A binder at this site must satisfy two unlike surfaces at once: an arginine-rich stretch near the N-terminus, and a helical face where greasy side chains lie beside glutamates. The target is a death domain-containing protein from Amphimedon queenslandica, and the binder is an antibody Fv. All structures here are computed, and every outcome is a prediction about binding rather than a measurement.

Target sequence: MSTVRRRVFLLGINQLRLVRDVLKESNFIDAKWFDLGVELDLPYPQLKNIEDTYVNNPSRCLRECLSLWLTSANNCTWESLASALERMNQKPAATYGVPFESKLKL

Starting design: VH: EVQLVESGGGVVQPGGSLRLSCVASGFALLFYSMNWVRQAPGKGLEWVAFVSGVEGEKYYAESVRGRFTISRDDSKNTVFLQMDSLRPEDTAIYYCAKERLTDIGGEATFYLDHWGQGTLVTVSS VL: QSALTQPASVSGSPGQSITISCTGTSSNSISYLAVSWYRQHPGEAPKAIIFDNSIRPSGISNRFSGSKFGNTASLTISGLQAEDEADYYCAADDDNNNLLFGGGTKVTVL

Residues are numbered sequentially along each chain, not by an antibody convention. Each mutant is made from, and compared with, the best design so far, called the incumbent.

## Heavy-chain F27Q and E107M

Heavy-chain F27, in CDR-H1, only grazes target E86, while E107, in CDR-H3, forms a salt bridge with target R5. Changing them together to glutamine and methionine is predicted to impair binding severely. No reliable complex emerges. Methionine cannot pair with the arginine's charge, and F27 may support its own loop, but the two effects cannot be separated.

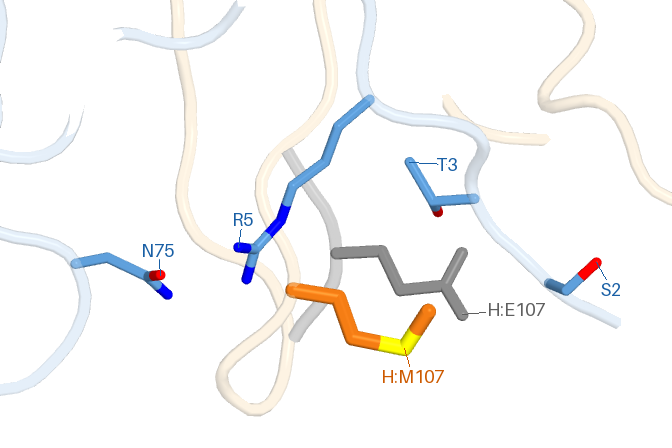
Heavy-chain E107M near target S2, T3, R5 and N75, with the old side chain gray, the new one orange and target residues blue. Throughout, dashed lines are the polar contacts of just the one model drawn; the discussion ignores those that don't recur across predictions.

## Heavy-chain L101R

Heavy-chain L101, in CDR-H3, lies against target V8, T77 and E79, and its backbone hydrogen-bonds to E79. The arginine mutant underperforms in silico by a wide margin and cannot be placed with confidence. Although a glutamate is nearby, the position probably needs compact, nonpolar packing that a long, charged side chain cannot supply.

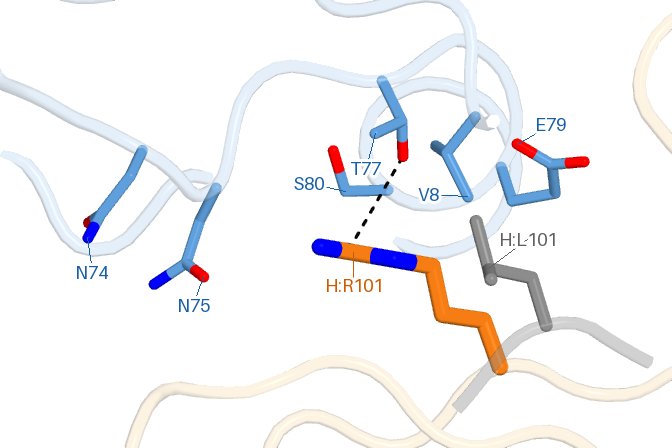
Heavy-chain L101R among target V8, N75, T77 and E79.

## Heavy-chain Y32E and F110V

Heavy-chain Y32, in CDR-H1, rests on target E79 and A82 and hydrogen-bonds to E86; F110, in CDR-H3, covers target R6 and V8. With glutamate and valine in their places, binding is predicted to be greatly impaired, and the model finds no dependable pose. A carboxylate between two target glutamates should be repelled, and valine offers less surface than a ring. Either could be responsible.

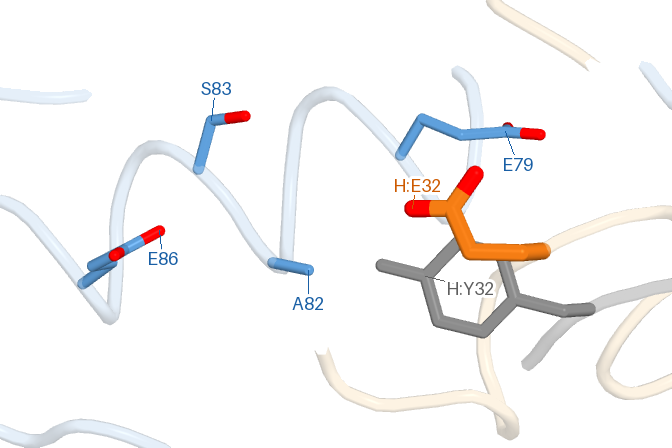
Heavy-chain Y32E beside target E79, A82 and E86.

## Light-chain D52N

Light-chain D52, in CDR-L2, pairs with target R5 through a salt bridge. The asparagine mutant performs about as well as the incumbent in silico and is not kept. N52 makes no lasting target contact. The pose shifts, light-chain L33 leaves target V4, and light-chain Y32 trades its backbone hydrogen bond with V4 for one to target T3. The salt bridge seems dispensable, perhaps because this end of the target can rearrange.

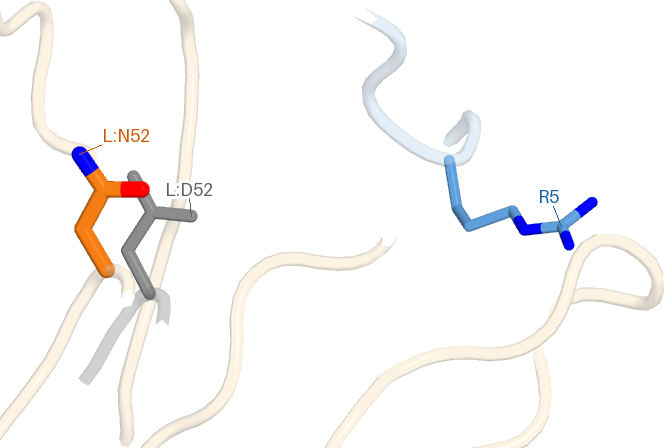
Light-chain D52N and target R5.

## Heavy-chain F31L and V54N

Heavy-chain F31, in CDR-H1, sits against target V22, W78, A82 and L85, and V54, in CDR-H2, also touches W78. Substituting leucine and asparagine is predicted to impair binding sharply, leaving no credible pose. One change shrinks a hydrophobic contact and the other makes one polar, so both may weaken the hold on the same patch.

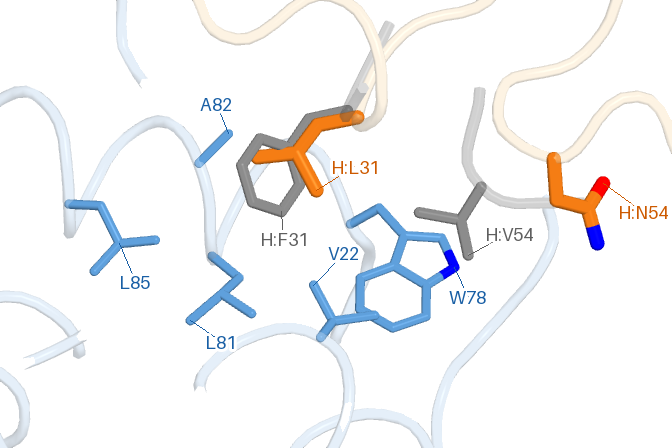
Heavy-chain F31L and V54N laid onto the earlier design's pose, near target V22, W78, A82 and L85.

## Heavy-chain F27A and Y32R

This mutant puts alanine at heavy-chain F27, which brushes target E86, and arginine at heavy-chain Y32, which contacts target E79, A82 and E86. It heavily underperforms in silico, and its placement is uncertain. Neither charge has now succeeded at position 32, suggesting that the tyrosine's ring and hydroxyl matter, though each substitution comes with a second change.

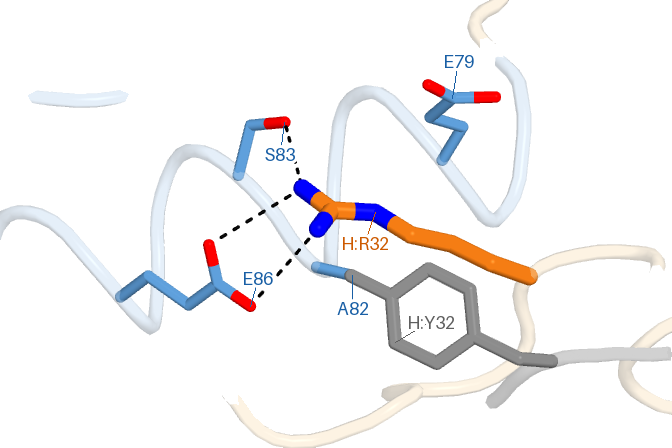
Heavy-chain Y32R beside target E79, A82 and E86.

## Heavy-chain F31L

Here F31L is made alone, replacing the heavy-chain ring that meets target V22, W78, A82 and L85. The change is predicted to impair binding drastically, with no trustworthy complex. It is therefore enough to account for the result with V54N, whose own effect remains unknown. Hydrophobicity alone appears insufficient: leucine probably lacks the reach and flat face to span this patch.

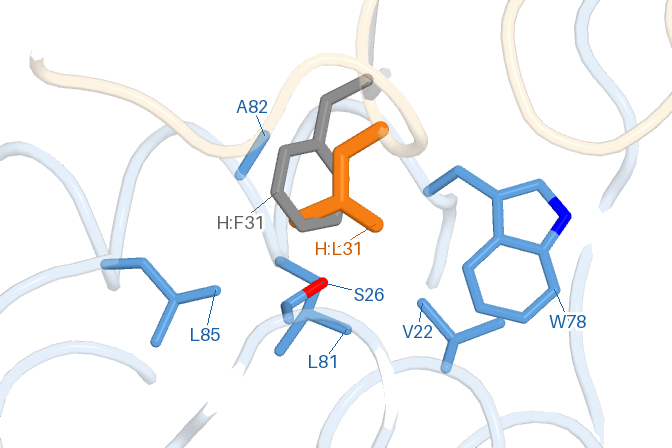
Heavy-chain F31L facing target V22, W78, A82 and L85.

## Heavy-chain F27L and D103I

Heavy-chain F27, at the margin by target E86, becomes leucine, and D103, whose hydrogen bond links CDR-H3 to target N75, becomes isoleucine. Predicted binding is essentially unchanged, and the incumbent stands. In a shifted pose, L27 still only skims E86, while I103 leans on N75. Neither the ring nor the carboxylate seems essential, unless their effects cancel.

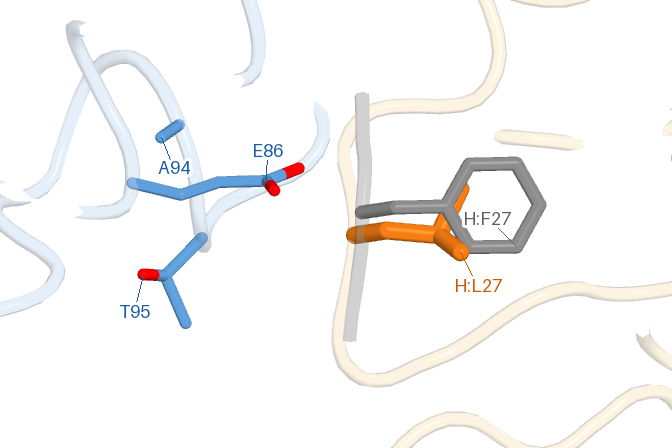
Heavy-chain F27L near target E86, A94 and T95, with the old binder laid onto the new pose.

## Heavy-chain G53P and R100K

Heavy-chain G53, in CDR-H2, has no consistent target contact, and R100, in CDR-H3, scarcely reaches target E79. The mutant with proline and lysine outperforms the incumbent in silico, and both changes are carried forward. P53 now lies on target W78, and K100 forms a salt bridge with E79.

The pose also moves. Heavy-chain F50 and S52 meet target F9, heavy-chain E55 leaves target F9 and W78 for L18, and heavy-chain F110 loses target V8. Proline may stiffen the loop while adding nonpolar surface, but the new ion pair could equally contribute.

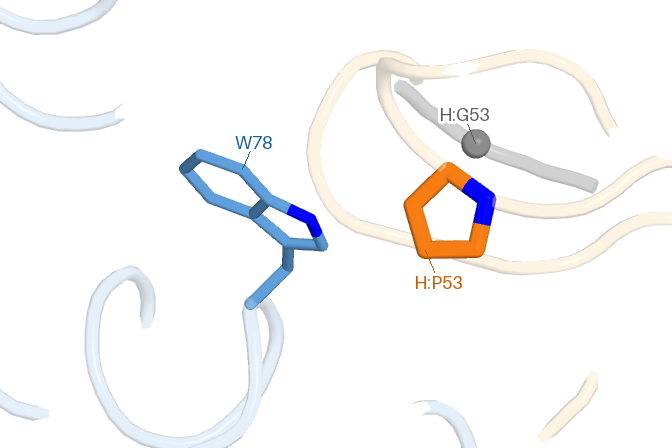
Heavy-chain G53P and target W78.

## Heavy-chain F110Y

In the new incumbent, heavy-chain F110 rests against target R7. Adding a hydroxyl with F110Y is predicted to improve binding, and the change is retained. Y110 lies along target R6 and hydrogen-bonds to R7, which heavy-chain Y59 now also touches. Tyrosine plausibly suits this arginine-rich stretch because it keeps the aromatic face while adding a polar partner.

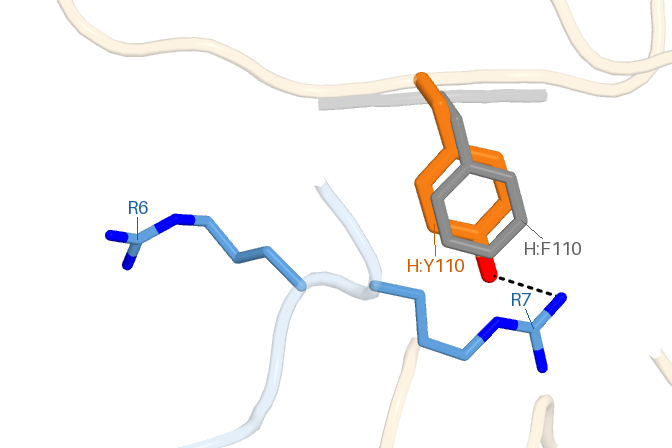
Heavy-chain F110Y beside target R6 and R7.

## Heavy-chain E99T

Heavy-chain E99, in CDR-H3, now forms a salt bridge with target R7. Replacing it with threonine leaves predicted binding about level, so the glutamate stays. T99 makes only glancing contact with target E79, and heavy-chain Y59 and L101 lose target R7 and V8, respectively. The light chain may compensate: its D52 pairs with target R5, and its Y32 engages target M1 and the backbone of V4.

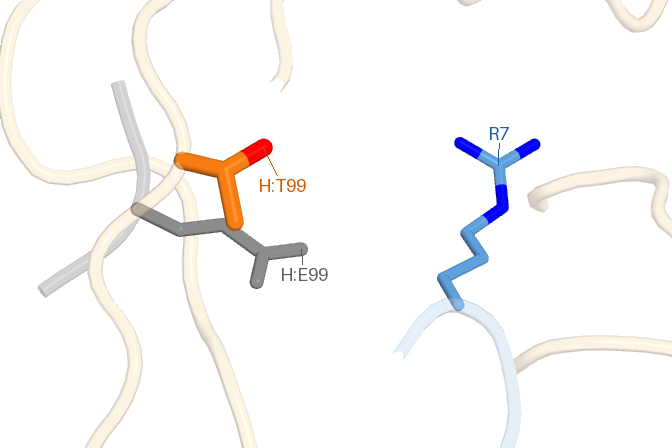
Heavy-chain E99T and target R7.

## Heavy-chain F31L and light-chain D95Y

Heavy-chain F31, now against target V22, W78 and A82, becomes leucine, while light-chain D95, a CDR-L3 residue without a stable target contact, becomes tyrosine. The pair underperforms badly in silico and yields no convincing pose. Given the effect of F31L alone, the missing ring is the likely cause, and little can be concluded about D95Y.

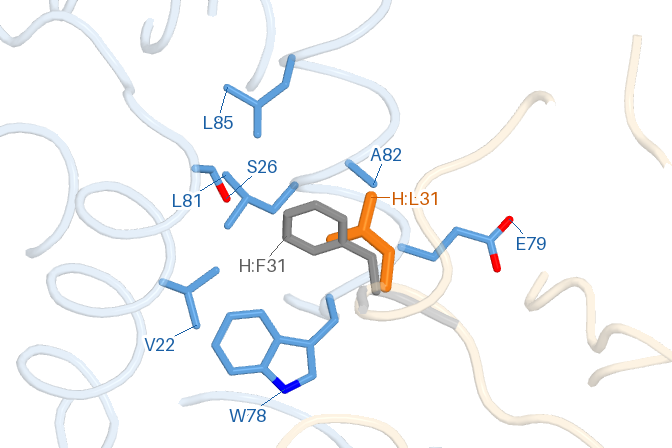
Heavy-chain F31L laid onto the earlier design's pose, near target V22, W78, A82 and L85.

## Heavy-chain E57Y and G106P

Heavy-chain E57, in CDR-H2, lies on target F9, and G106, in CDR-H3, just reaches target N75. With tyrosine and proline, the mutant matches the incumbent in silico and is set aside. Y57 keeps the F9 contact, and the P106 backbone hydrogen-bonds to target R5. Heavy-chain F31 regains target L85, while heavy-chain Y59 loses target R7. These exchanges may simply balance.

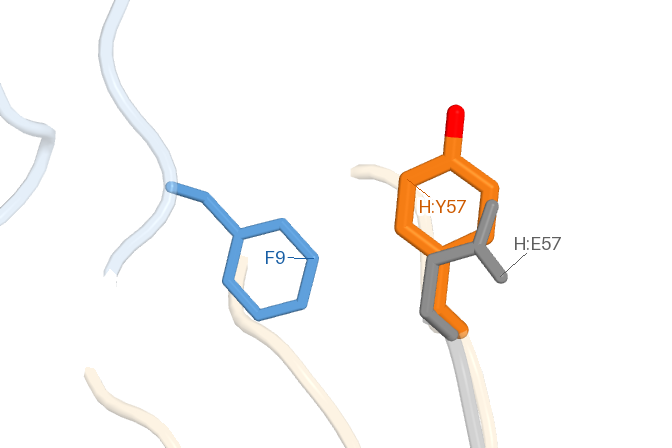
Heavy-chain E57Y and target F9.

## Heavy-chain A108L

Heavy-chain A108, in CDR-H3, touches target V8. Enlarging it to leucine is predicted to improve binding, and this mutant becomes the incumbent. L108 reaches both V8 and target N75. As the pose adjusts, heavy-chain Y32 loses its packing on target A82, as does heavy-chain D103 on N75. The larger side chain probably fills space that alanine leaves empty, outweighing those losses.

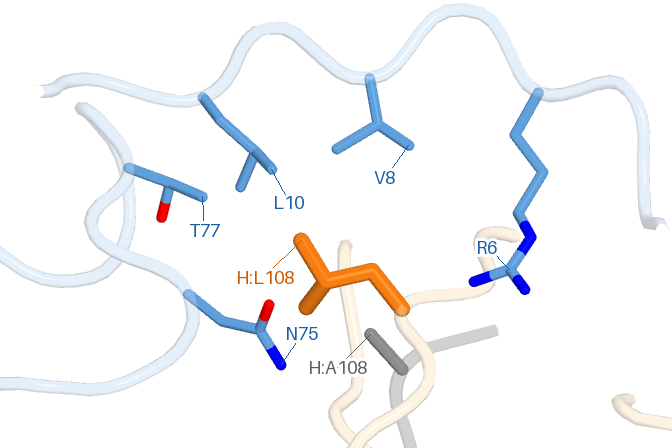
Heavy-chain A108L among target V8, L10, N75 and T77.

## Heavy-chain S33A and light-chain L33T

Heavy-chain S33, in CDR-H1, holds no persistent target contact, and light-chain L33, in CDR-L1, lightly brushes target T3, V4 and R5. Alanine and threonine, respectively, give a mutant that outperforms the incumbent in silico, and both are kept.

Heavy-chain A33 remains out of contact, but light-chain T33 both packs against and hydrogen-bonds to target R5. Light-chain N97 gains target R6 and the R7 backbone, and heavy-chain Y32 recovers target A82. A small hydroxyl-bearing residue may fit this polar stretch better than leucine, although an indirect contribution from S33A cannot be excluded.

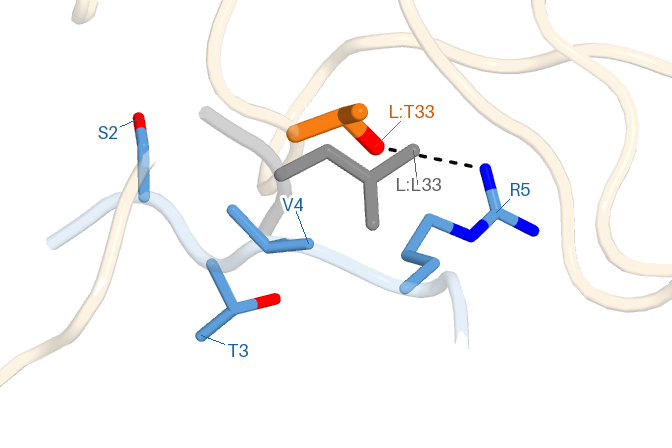
Light-chain L33T beside target T3, V4 and R5.

## Heavy-chain P53A

Heavy-chain P53 lies against target W78. Changing it to alanine is predicted to impair binding, so proline stays. A53 still touches W78, but heavy-chain F50 and E99 switch from target R6 to R7, heavy-chain N35 hydrogen-bonds to R7, and heavy-chain Y110 loses target V4. Since the local contact survives, proline's value may lie in shaping the loop or covering the tryptophan more fully.

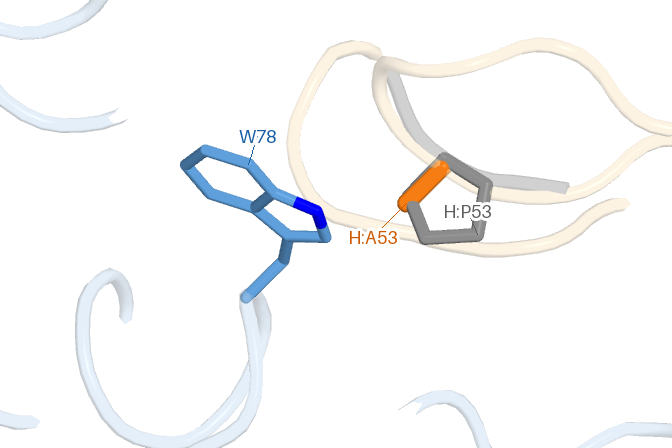
Heavy-chain P53A and target W78, with the old binder laid onto the new pose.

## Heavy-chain F31K and E107Q

Heavy-chain F31 contacts target V22, W78 and A82, and heavy-chain E107 now rests on target M1. The mutant with lysine and glutamine greatly underperforms in silico. It adopts a different pose, in which K31 hydrogen-bonds to the backbone of target A73 and Q107 has no regular partner. A charge is probably ill suited to the hydrophobic patch, consistent with the earlier results at position 31, though E107Q is not tested alone.

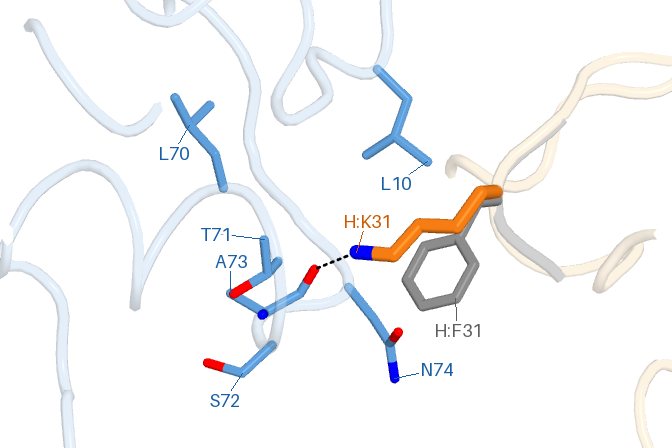
Heavy-chain F31K near target L70, S72, A73 and N74, with the old binder laid onto the new pose.

## The resulting design and its interface

The best design carries heavy-chain S33A, G53P, R100K, A108L and F110Y, together with light-chain L33T. It far outperforms the starting design in silico, and its interface is predicted with confidence.

Final design: VH: EVQLVESGGGVVQPGGSLRLSCVASGFALLFYAMNWVRQAPGKGLEWVAFVSPVEGEKYYAESVRGRFTISRDDSKNTVFLQMDSLRPEDTAIYYCAKEKLTDIGGELTYYLDHWGQGTLVTVSS VL: QSALTQPASVSGSPGQSITISCTGTSSNSISYTAVSWYRQHPGEAPKAIIFDNSIRPSGISNRFSGSKFGNTASLTISGLQAEDEADYYCAADDDNNNLLFGGGTKVTVL

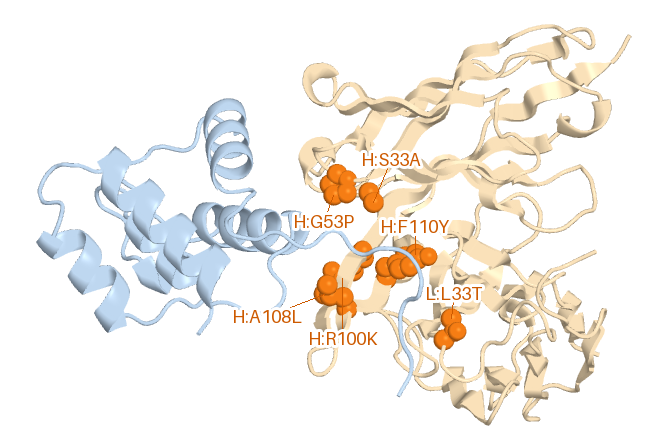
The whole final complex, with the target pale blue, the binder pale orange and side chains that differ from the start as orange spheres.

On the helical face, the predictions favor nonpolar cover for target V22, W78 and A82: phenylalanine at heavy-chain 31, flanked by proline at 53 and valine at 54. Heavy-chain Y32 suits the acidic edge at target E79 and E86, although the evidence comes from paired changes. Around target V8, N75 and T77, leucines are favored at heavy-chain 101 and 108.

Along the basic stretch, the predictions favor side chains that both pack and hydrogen-bond, such as tyrosine at heavy-chain 110 and, less certainly, threonine at light-chain 33. Heavy-chain E99 and light-chain D95 pair with target R6 and R5, respectively, but the ion pairs here change partners readily, and removing one at heavy-chain 99 or light-chain 52 makes little predicted difference.

The predictions argue most clearly against leucine at heavy-chain 31, arginine at 101 and the replacement of proline by alanine at 53, and more tentatively against a charge at heavy-chain 31 or 32.